The target is a polymerase nucleotidyl transferase domain-containing protein from unclassified Desulfobacteraceae.

Target sequence: MNKDNILKILKSHLPFIRTRFYVKDIGIFGSFVRKEEHETSDIDILVDIEDGHHDLFNYLRLRYYLEELFDTKVDLVIKESVKSKIRERIFREVVYA

Starting minibinder sequence: MLREEMEFIVDMIRRFLERNADKAPEADVRELRSLLSQVDRADYEQLKRLLPRMERIVERIMQ

Backbone model:
């Protein structure tokens, strides 16, 4: 599984993801974008959730859905949760579907 | 996963519990409260272990 395959799969499921999980935008970052992944690497996914929908059940259901879709562990990061100095690095690195 | 990301999820768990404690099995509420009390003193590795346990309890309550 590489960056291009992950993005292709995300793009093909995007209408469902947007509607079911209140997703404004979704992308990948981290090792898969930097081409540093190994066979046990988690997929780093950044998700922008619609305001008013940052609820626990939505988060858990989306993460589970993505892990099933990719058959791989997903580090699902909510855009609003990232406030530290690394925020700008992540946002520059992310490739949106 | 960053610590701040886990803390964001913990905050969502706290709000879930506040909304659902009176409708959930007492044993589940007690267990979830116990795990949440450990978060304040948890280092990164401890929080990584606590979070999945709390998530499983939440799923059980919601079934």
């Amino acid at each position: 599984m590489n960056k291009d395959n992950i993005l292709k799969i995300l793009k093909s499921h995007l209408p469902f993801i947007r509607t079911r999980f209140y997703v404004k935008d979704i992308g990948i970052f981290g090792s898969f974008v930097r081409k540093e992944e190994h066979e046990t690497s988690d997929i780093d996914i950044l998700v922008d959730i619609e305001d008013g929908h940052h609820d626990l059940f939505n988060y858990l259901r989306l993460r589970y859905y993505l892990e099933e879709l990719f058959d791989t562990k997903v580090d699902l990061v909510i855009k609003e949760s990232v406030k530290s100095k690394i925020r700008e690095r992540i946002f520059r690195e992310v490739v949106y579907a | 996963m960053l610590r701040e990301e886990m803390e964001f999820i913990v905050d969502m768990i706290r709000r879930f519990l506040e909304r659902n404690a009176d409708k959930a099995p007492e044993a589940d509420v007690r267990e979830l409260r116990s795990l949440l009390s450990q978060v304040d003193r948890a280092d990164y590795e401890q929080l990584k272990r606590l979070l999945p346990r709390m998530e499983r309890i939440v799923e059980r309550i919601m079934q």

All structures and outcomes here are computed predictions, untested by experiment.

The first mutant carries two replacements in the binder's first helix, I to G at position 9 and R to E at position 15. Neither original residue has assignable contacts, because the starting design, which serves as the baseline, has no reliable placement on the target. The mutant's predicted binding is weaker than the baseline's, and both replacements are dropped. It too lacks a settled position, so contacts cannot explain the result, although glycine generally destabilizes helices.

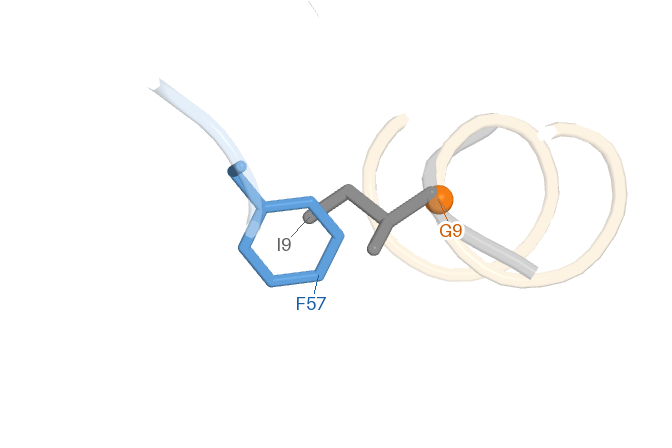
I to G at position 9 near target F57, with the old binder laid onto the new pose, the old side chain gray, the new residue orange and the target blue. Throughout, dashed lines are the polar contacts of just the one model drawn; only those that persist from model to model count as bonds in the text.

E to D at position 4 shortens an acidic side chain in the same helix, again with no known partners. Judged against the baseline, it confers essentially no change in predicted binding and is not kept. The binder's placement remains uncertain.

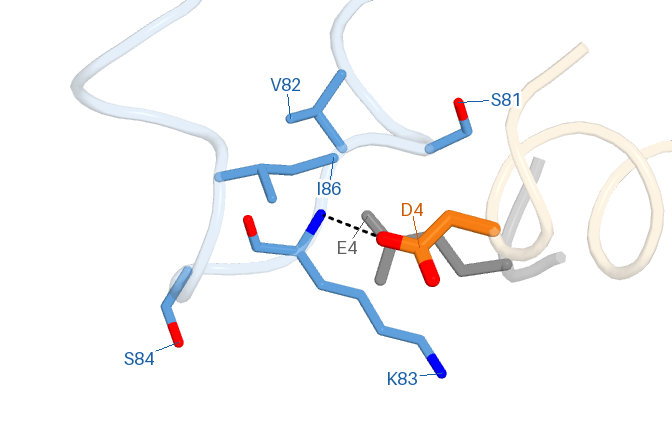
E to D at position 4, with target S81, V82, K83, S84 and I86.

E to Q at position 5 turns the neighboring acid, whose contacts are equally undefined, into a neutral amide. The replacement boosts predicted affinity and enters the baseline. The binder now has a definite position, with its Q5 hydrogen bonding to the backbone of target strand residues L76 and I78, resting against V77 between them, and bonding to target S81. An amide both donates and accepts hydrogen bonds, which probably suits an exposed strand edge better than a carboxylate that can only accept.

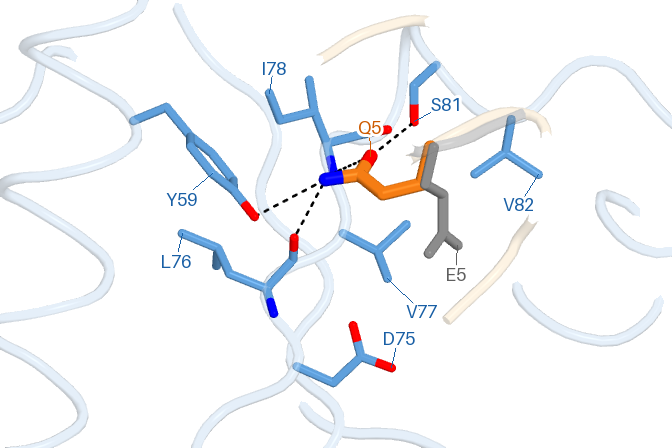
E to Q at position 5, with target L76, V77, I78 and S81.

The next mutant combines L to I at position 2 with Q to Y at position 5. Binder L2, in the loop before the first helix, touches target V82 and I86, while Q5 holds the target's strand. The pair is predicted to weaken binding greatly, and the baseline stands. The binder no longer settles reliably on the target. Loss of the amide's backbone bonds is a plausible cause, but this mutant does not separate the two replacements.

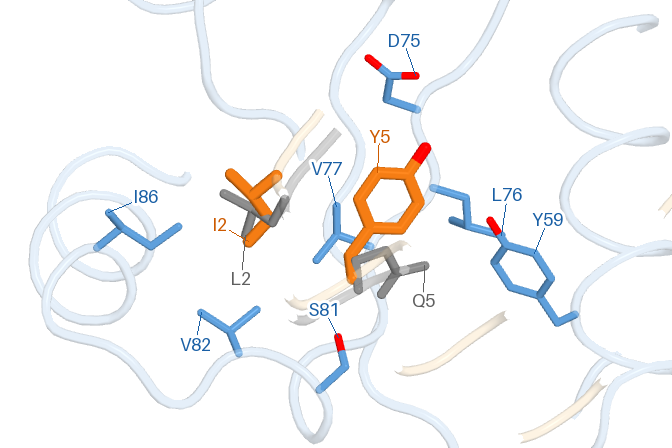
Q to Y at position 5 and L to I at position 2, with target L76, V77, S81, V82 and I86.

F to Y at position 16 adds a hydroxyl to a first-helix ring that lies against target helix residues L56 and F57. This mutant is predicted to bind better and becomes the baseline. Y16 keeps both partners, and the binder's third helix gains contacts, V58 with target F57 and L60, and M62 with target L60. The hydroxyl has no evident partner on the target, so the benefit may come indirectly from this broader nonpolar packing.

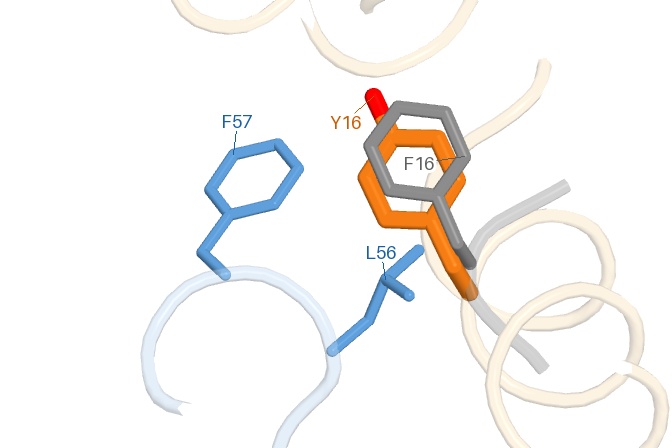
F to Y at position 16, with target L56 and F57.

Q to F at position 5 substitutes a nonpolar ring for the amide, which in this baseline hydrogen bonds to target Y59, S81 and the backbone of L76 and I78, and touches V77. In the computed comparison, binding weakens sharply, so Q5 stays. F5 touches all the same residues but bonds to none. Binder F8 also loses target H54, and binder V58 and M62 lose target L60. Packing alone apparently cannot replace hydrogen bonds at this strand edge.

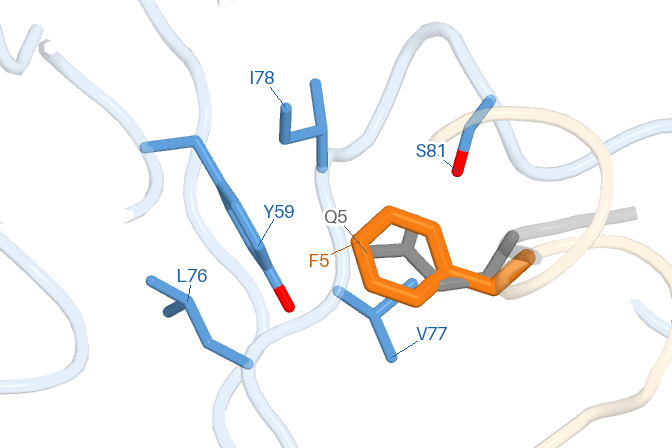
Q to F at position 5, with target Y59, L76, V77, I78 and S81.

Q to N at position 5 shortens the strand-binding amide, and comes with F to Y at position 8, where the old ring touches target H54, I78 and S81. This mutant's predicted binding is stronger than the baseline's, and both replacements are carried forward. N5 preserves the bonds to target S81 and the L76 and I78 backbone. Y8 leaves target H54, keeps I78 and S81, and adds packing and a hydrogen bond with target E80. That bond, the less flexible amide, or both may outweigh the loss of target L60 by binder V58 and M62.

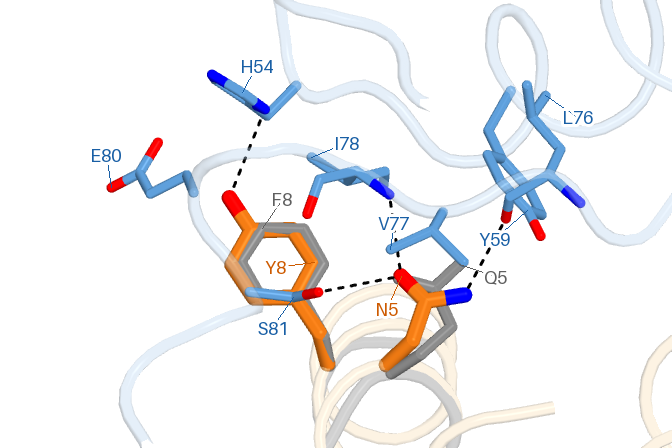
Q to N at position 5 and F to Y at position 8, with target H54, L76, I78, E80 and S81.

I to R at position 9 places a long, charged side chain where isoleucine touches target Y59. Relative to the baseline, it confers improved predicted binding and is adopted. R9 still lies against Y59, although it comes near the like charge of target R63. Binder V58 and M62 regain target L60 and M62 reaches target R61, while binder N5 stops packing against target S81. The local contacts do not explain the gain, which may reflect better seating of the third helix.

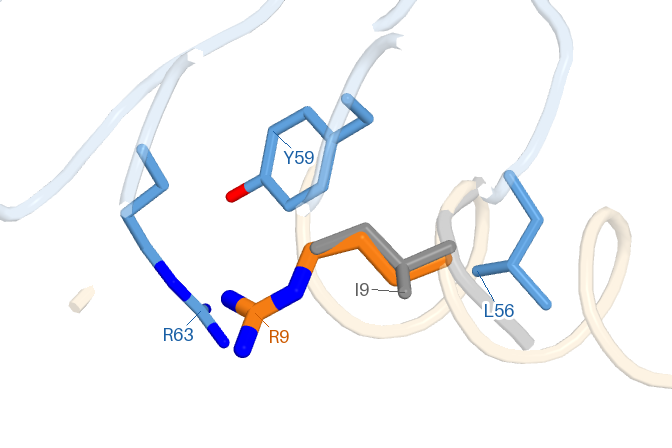
I to R at position 9, with target L56, Y59 and R63.

E to P at position 55 alters a third-helix residue that leans on target L60 and forms a salt bridge with target R63. The replacement severely compromises predicted affinity and is discarded. The complex no longer has a dependable arrangement. Proline removes the charge and lacks the backbone NH used in helical hydrogen bonding, so the lost salt bridge and a distorted helix could both contribute.

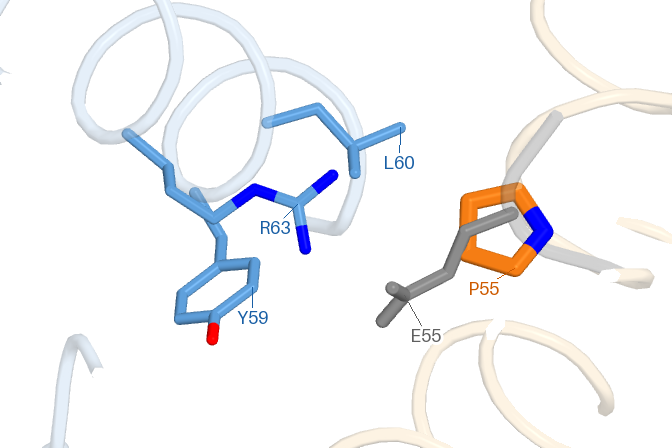
E to P at position 55, with target Y59, L60 and R63.

M to W at position 12 enlarges a first-helix side chain nestled among target L56, Y59 and I78. It greatly weakens modelled binding, and M12 is retained. W12 keeps those partners, adds target H54 and D55, and hydrogen bonds to the H54 backbone. Elsewhere, binder E59 gains target L60, but binder V58 and M62 lose it, and binder Y16 loses target L56. The bulky ring seems to win local contacts by displacing the surrounding interface.

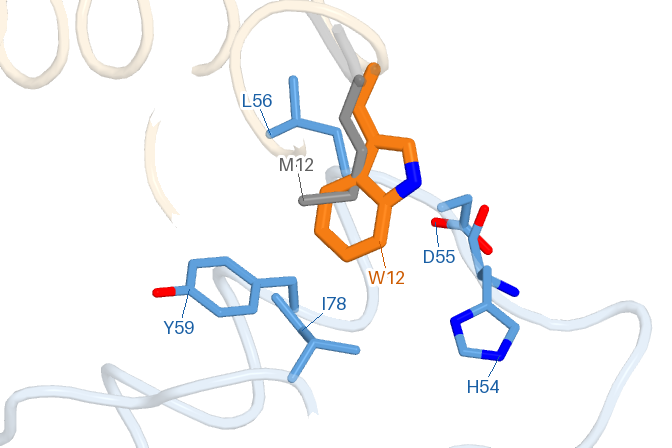
M to W at position 12, with target H54, D55, L56, Y59 and I78.

Another mutant pairs L to V at position 2 with R to Y at position 15. Binder L2 now rests on target V77, while R15, in the first helix, only grazes target H54. The mutant is expected to bind far worse and is set aside. V2 still meets V77, and Y15 finds no consistent partner. Binder M12 gains target D55, and binder M62 loses target L60. These modest shifts neither explain so large a decline nor assign it to one replacement.

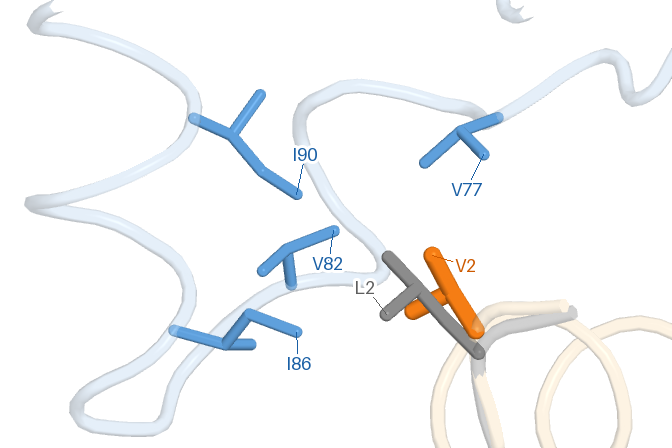
L to V at position 2, with target V77, V82, I86 and I90.

M to Q at position 12 offers target L56, Y59 and I78 a polar side chain of similar length to the methionine they touch. The computation predicts much weaker binding, leaving the baseline unchanged. Q12 keeps only L56, while binder V58 loses target F57 and L60, and binder M62 also loses L60. Together with the tryptophan result, this suggests that the site needs both nonpolar character and moderate size.

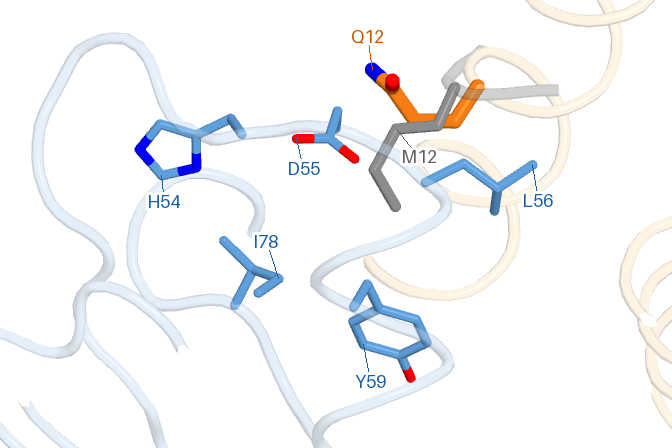
M to Q at position 12, with target H54, D55, L56, Y59 and I78.

L to Q at position 2 puts an amide in place of the leucine lying on target V77. Here predicted binding is far weaker than the baseline's, and the replacement is rejected. Q2 trades that contact for a hydrogen bond to target D75, while binder M1 settles against target F29, V77 and I90. Binder Y16 loses target L56, and binder M62 loses target L60. The new interactions apparently cannot compensate for removing a nonpolar anchor at position 2.

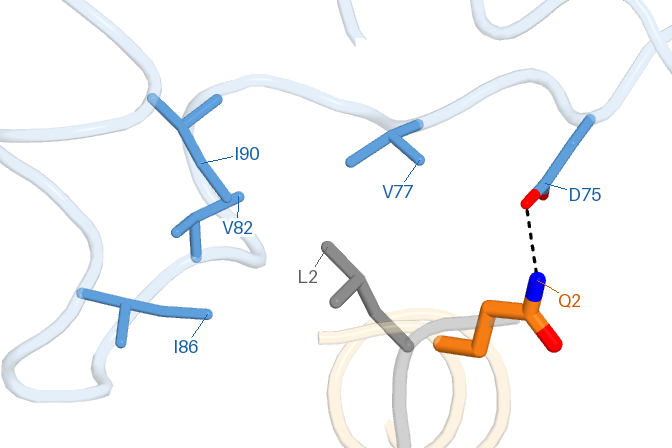
L to Q at position 2, with target D75, V77, V82, I86 and I90.

Y to V at position 8 exchanges the ring that touches target I78 and S81 and bonds to target E80 for a small branched group. Against the baseline, it confers greatly diminished predicted binding, so Y8 remains. V8 reaches only S81, and binder E4 loses its hydrogen bonds to target S84 and the backbone of K83 and S84. Tyrosine may therefore also help position the helix so that E4 can engage this target loop.

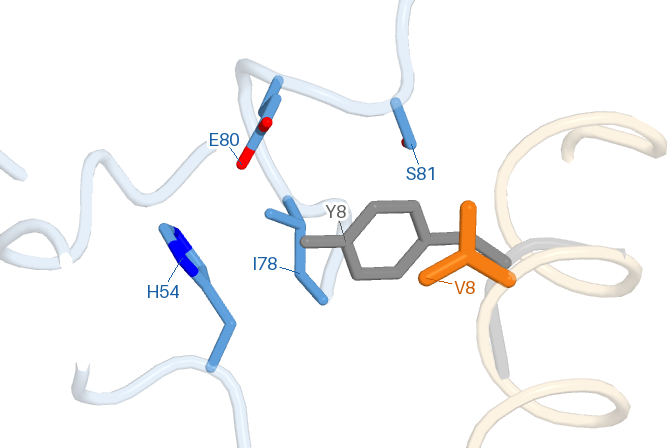
Y to V at position 8, with target H54, I78, E80 and S81.

L to I at position 2 is now combined with E to T at position 59. The leucine contacts target V77, and the glutamate, in the third helix, merely brushes target L60 and R63. The pair boosts predicted affinity and joins the baseline. I2 spans target F29, V77 and I90, while T59 packs and hydrogen bonds with target Y64, although binder M62 loses target R61. Either replacement could supply the gain. The result also hints that tyrosine at position 5 was the liability in the earlier I2 mutant, though the baselines differ.

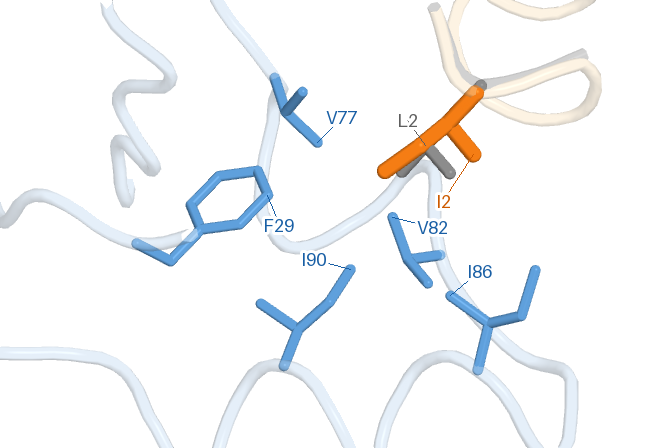
L to I at position 2, with target F29, V77, V82, I86 and I90.

I to A at position 13 trims a first-helix side chain that sits against target L56. It weakens predicted binding and is not kept. A13 scarcely reaches L56. Binder Y8 gains a hydrogen bond to target H54, and binder M12 gains target H54 and D55, but these additions seem not to repay the lost nonpolar packing.

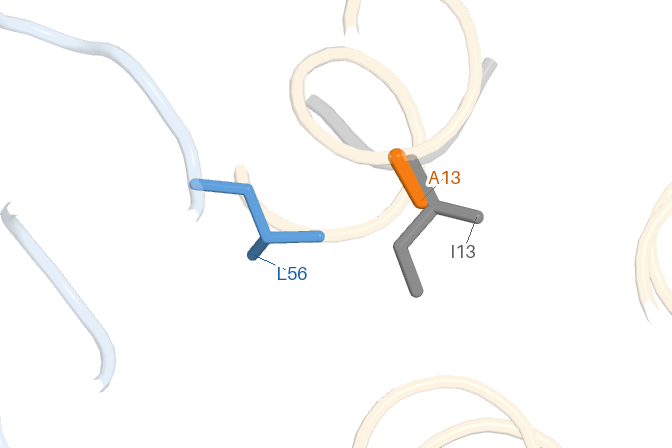
I to A at position 13, with target L56.

The best design overall differs from the start by carrying I2, N5, Y8, R9, Y16 and T59. It has a confidently modelled interface and is predicted to bind far better than the starting design.

Its sequence: MIRENMEYRVDMIRRYLERNADKAPEADVRELRSLLSQVDRADYEQLKRLLPRMERIVTRIMQ

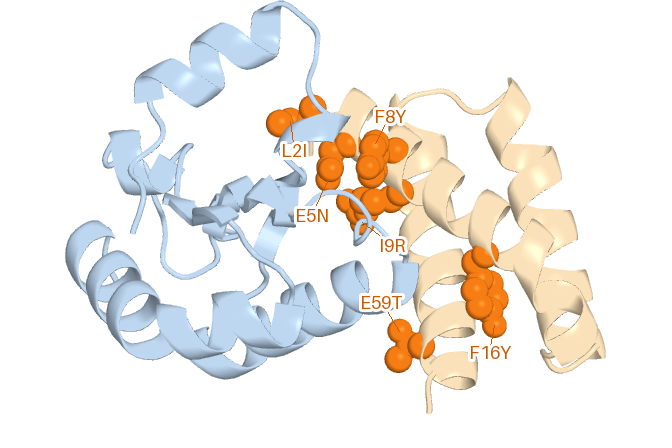
The whole final complex, with the target pale blue, the binder pale orange and the side chains that differ from the start as orange spheres.

The predictions favor a binder that pairs an amide at position 5 with the backbone of target L76 and I78. Around it, they favor isoleucine or leucine at position 2 against target V77, and tyrosine at position 8 reaching target I78 and E80, with binder E4 bonding to the target's K83 and S84 loop. The target's helical surface at L56, F57 and Y59 is best served by a flexible nonpolar methionine at position 12, isoleucine at 13, tyrosine at 16 and arginine at 9. The binder's third helix completes the modelled interface, with an acid at 55 facing target R63, nonpolar side chains at 58 and 62 covering target F57 and L60, and threonine at 59, never tested alone, meeting target Y64.

The predictions disfavor an acid or aromatic ring at binder position 5, glutamine at 2 or 12, a bulky ring at 12, small side chains at 8 or 13, and proline at 55. They also disfavor gaining a local hydrogen bond at the cost of packing against target L56.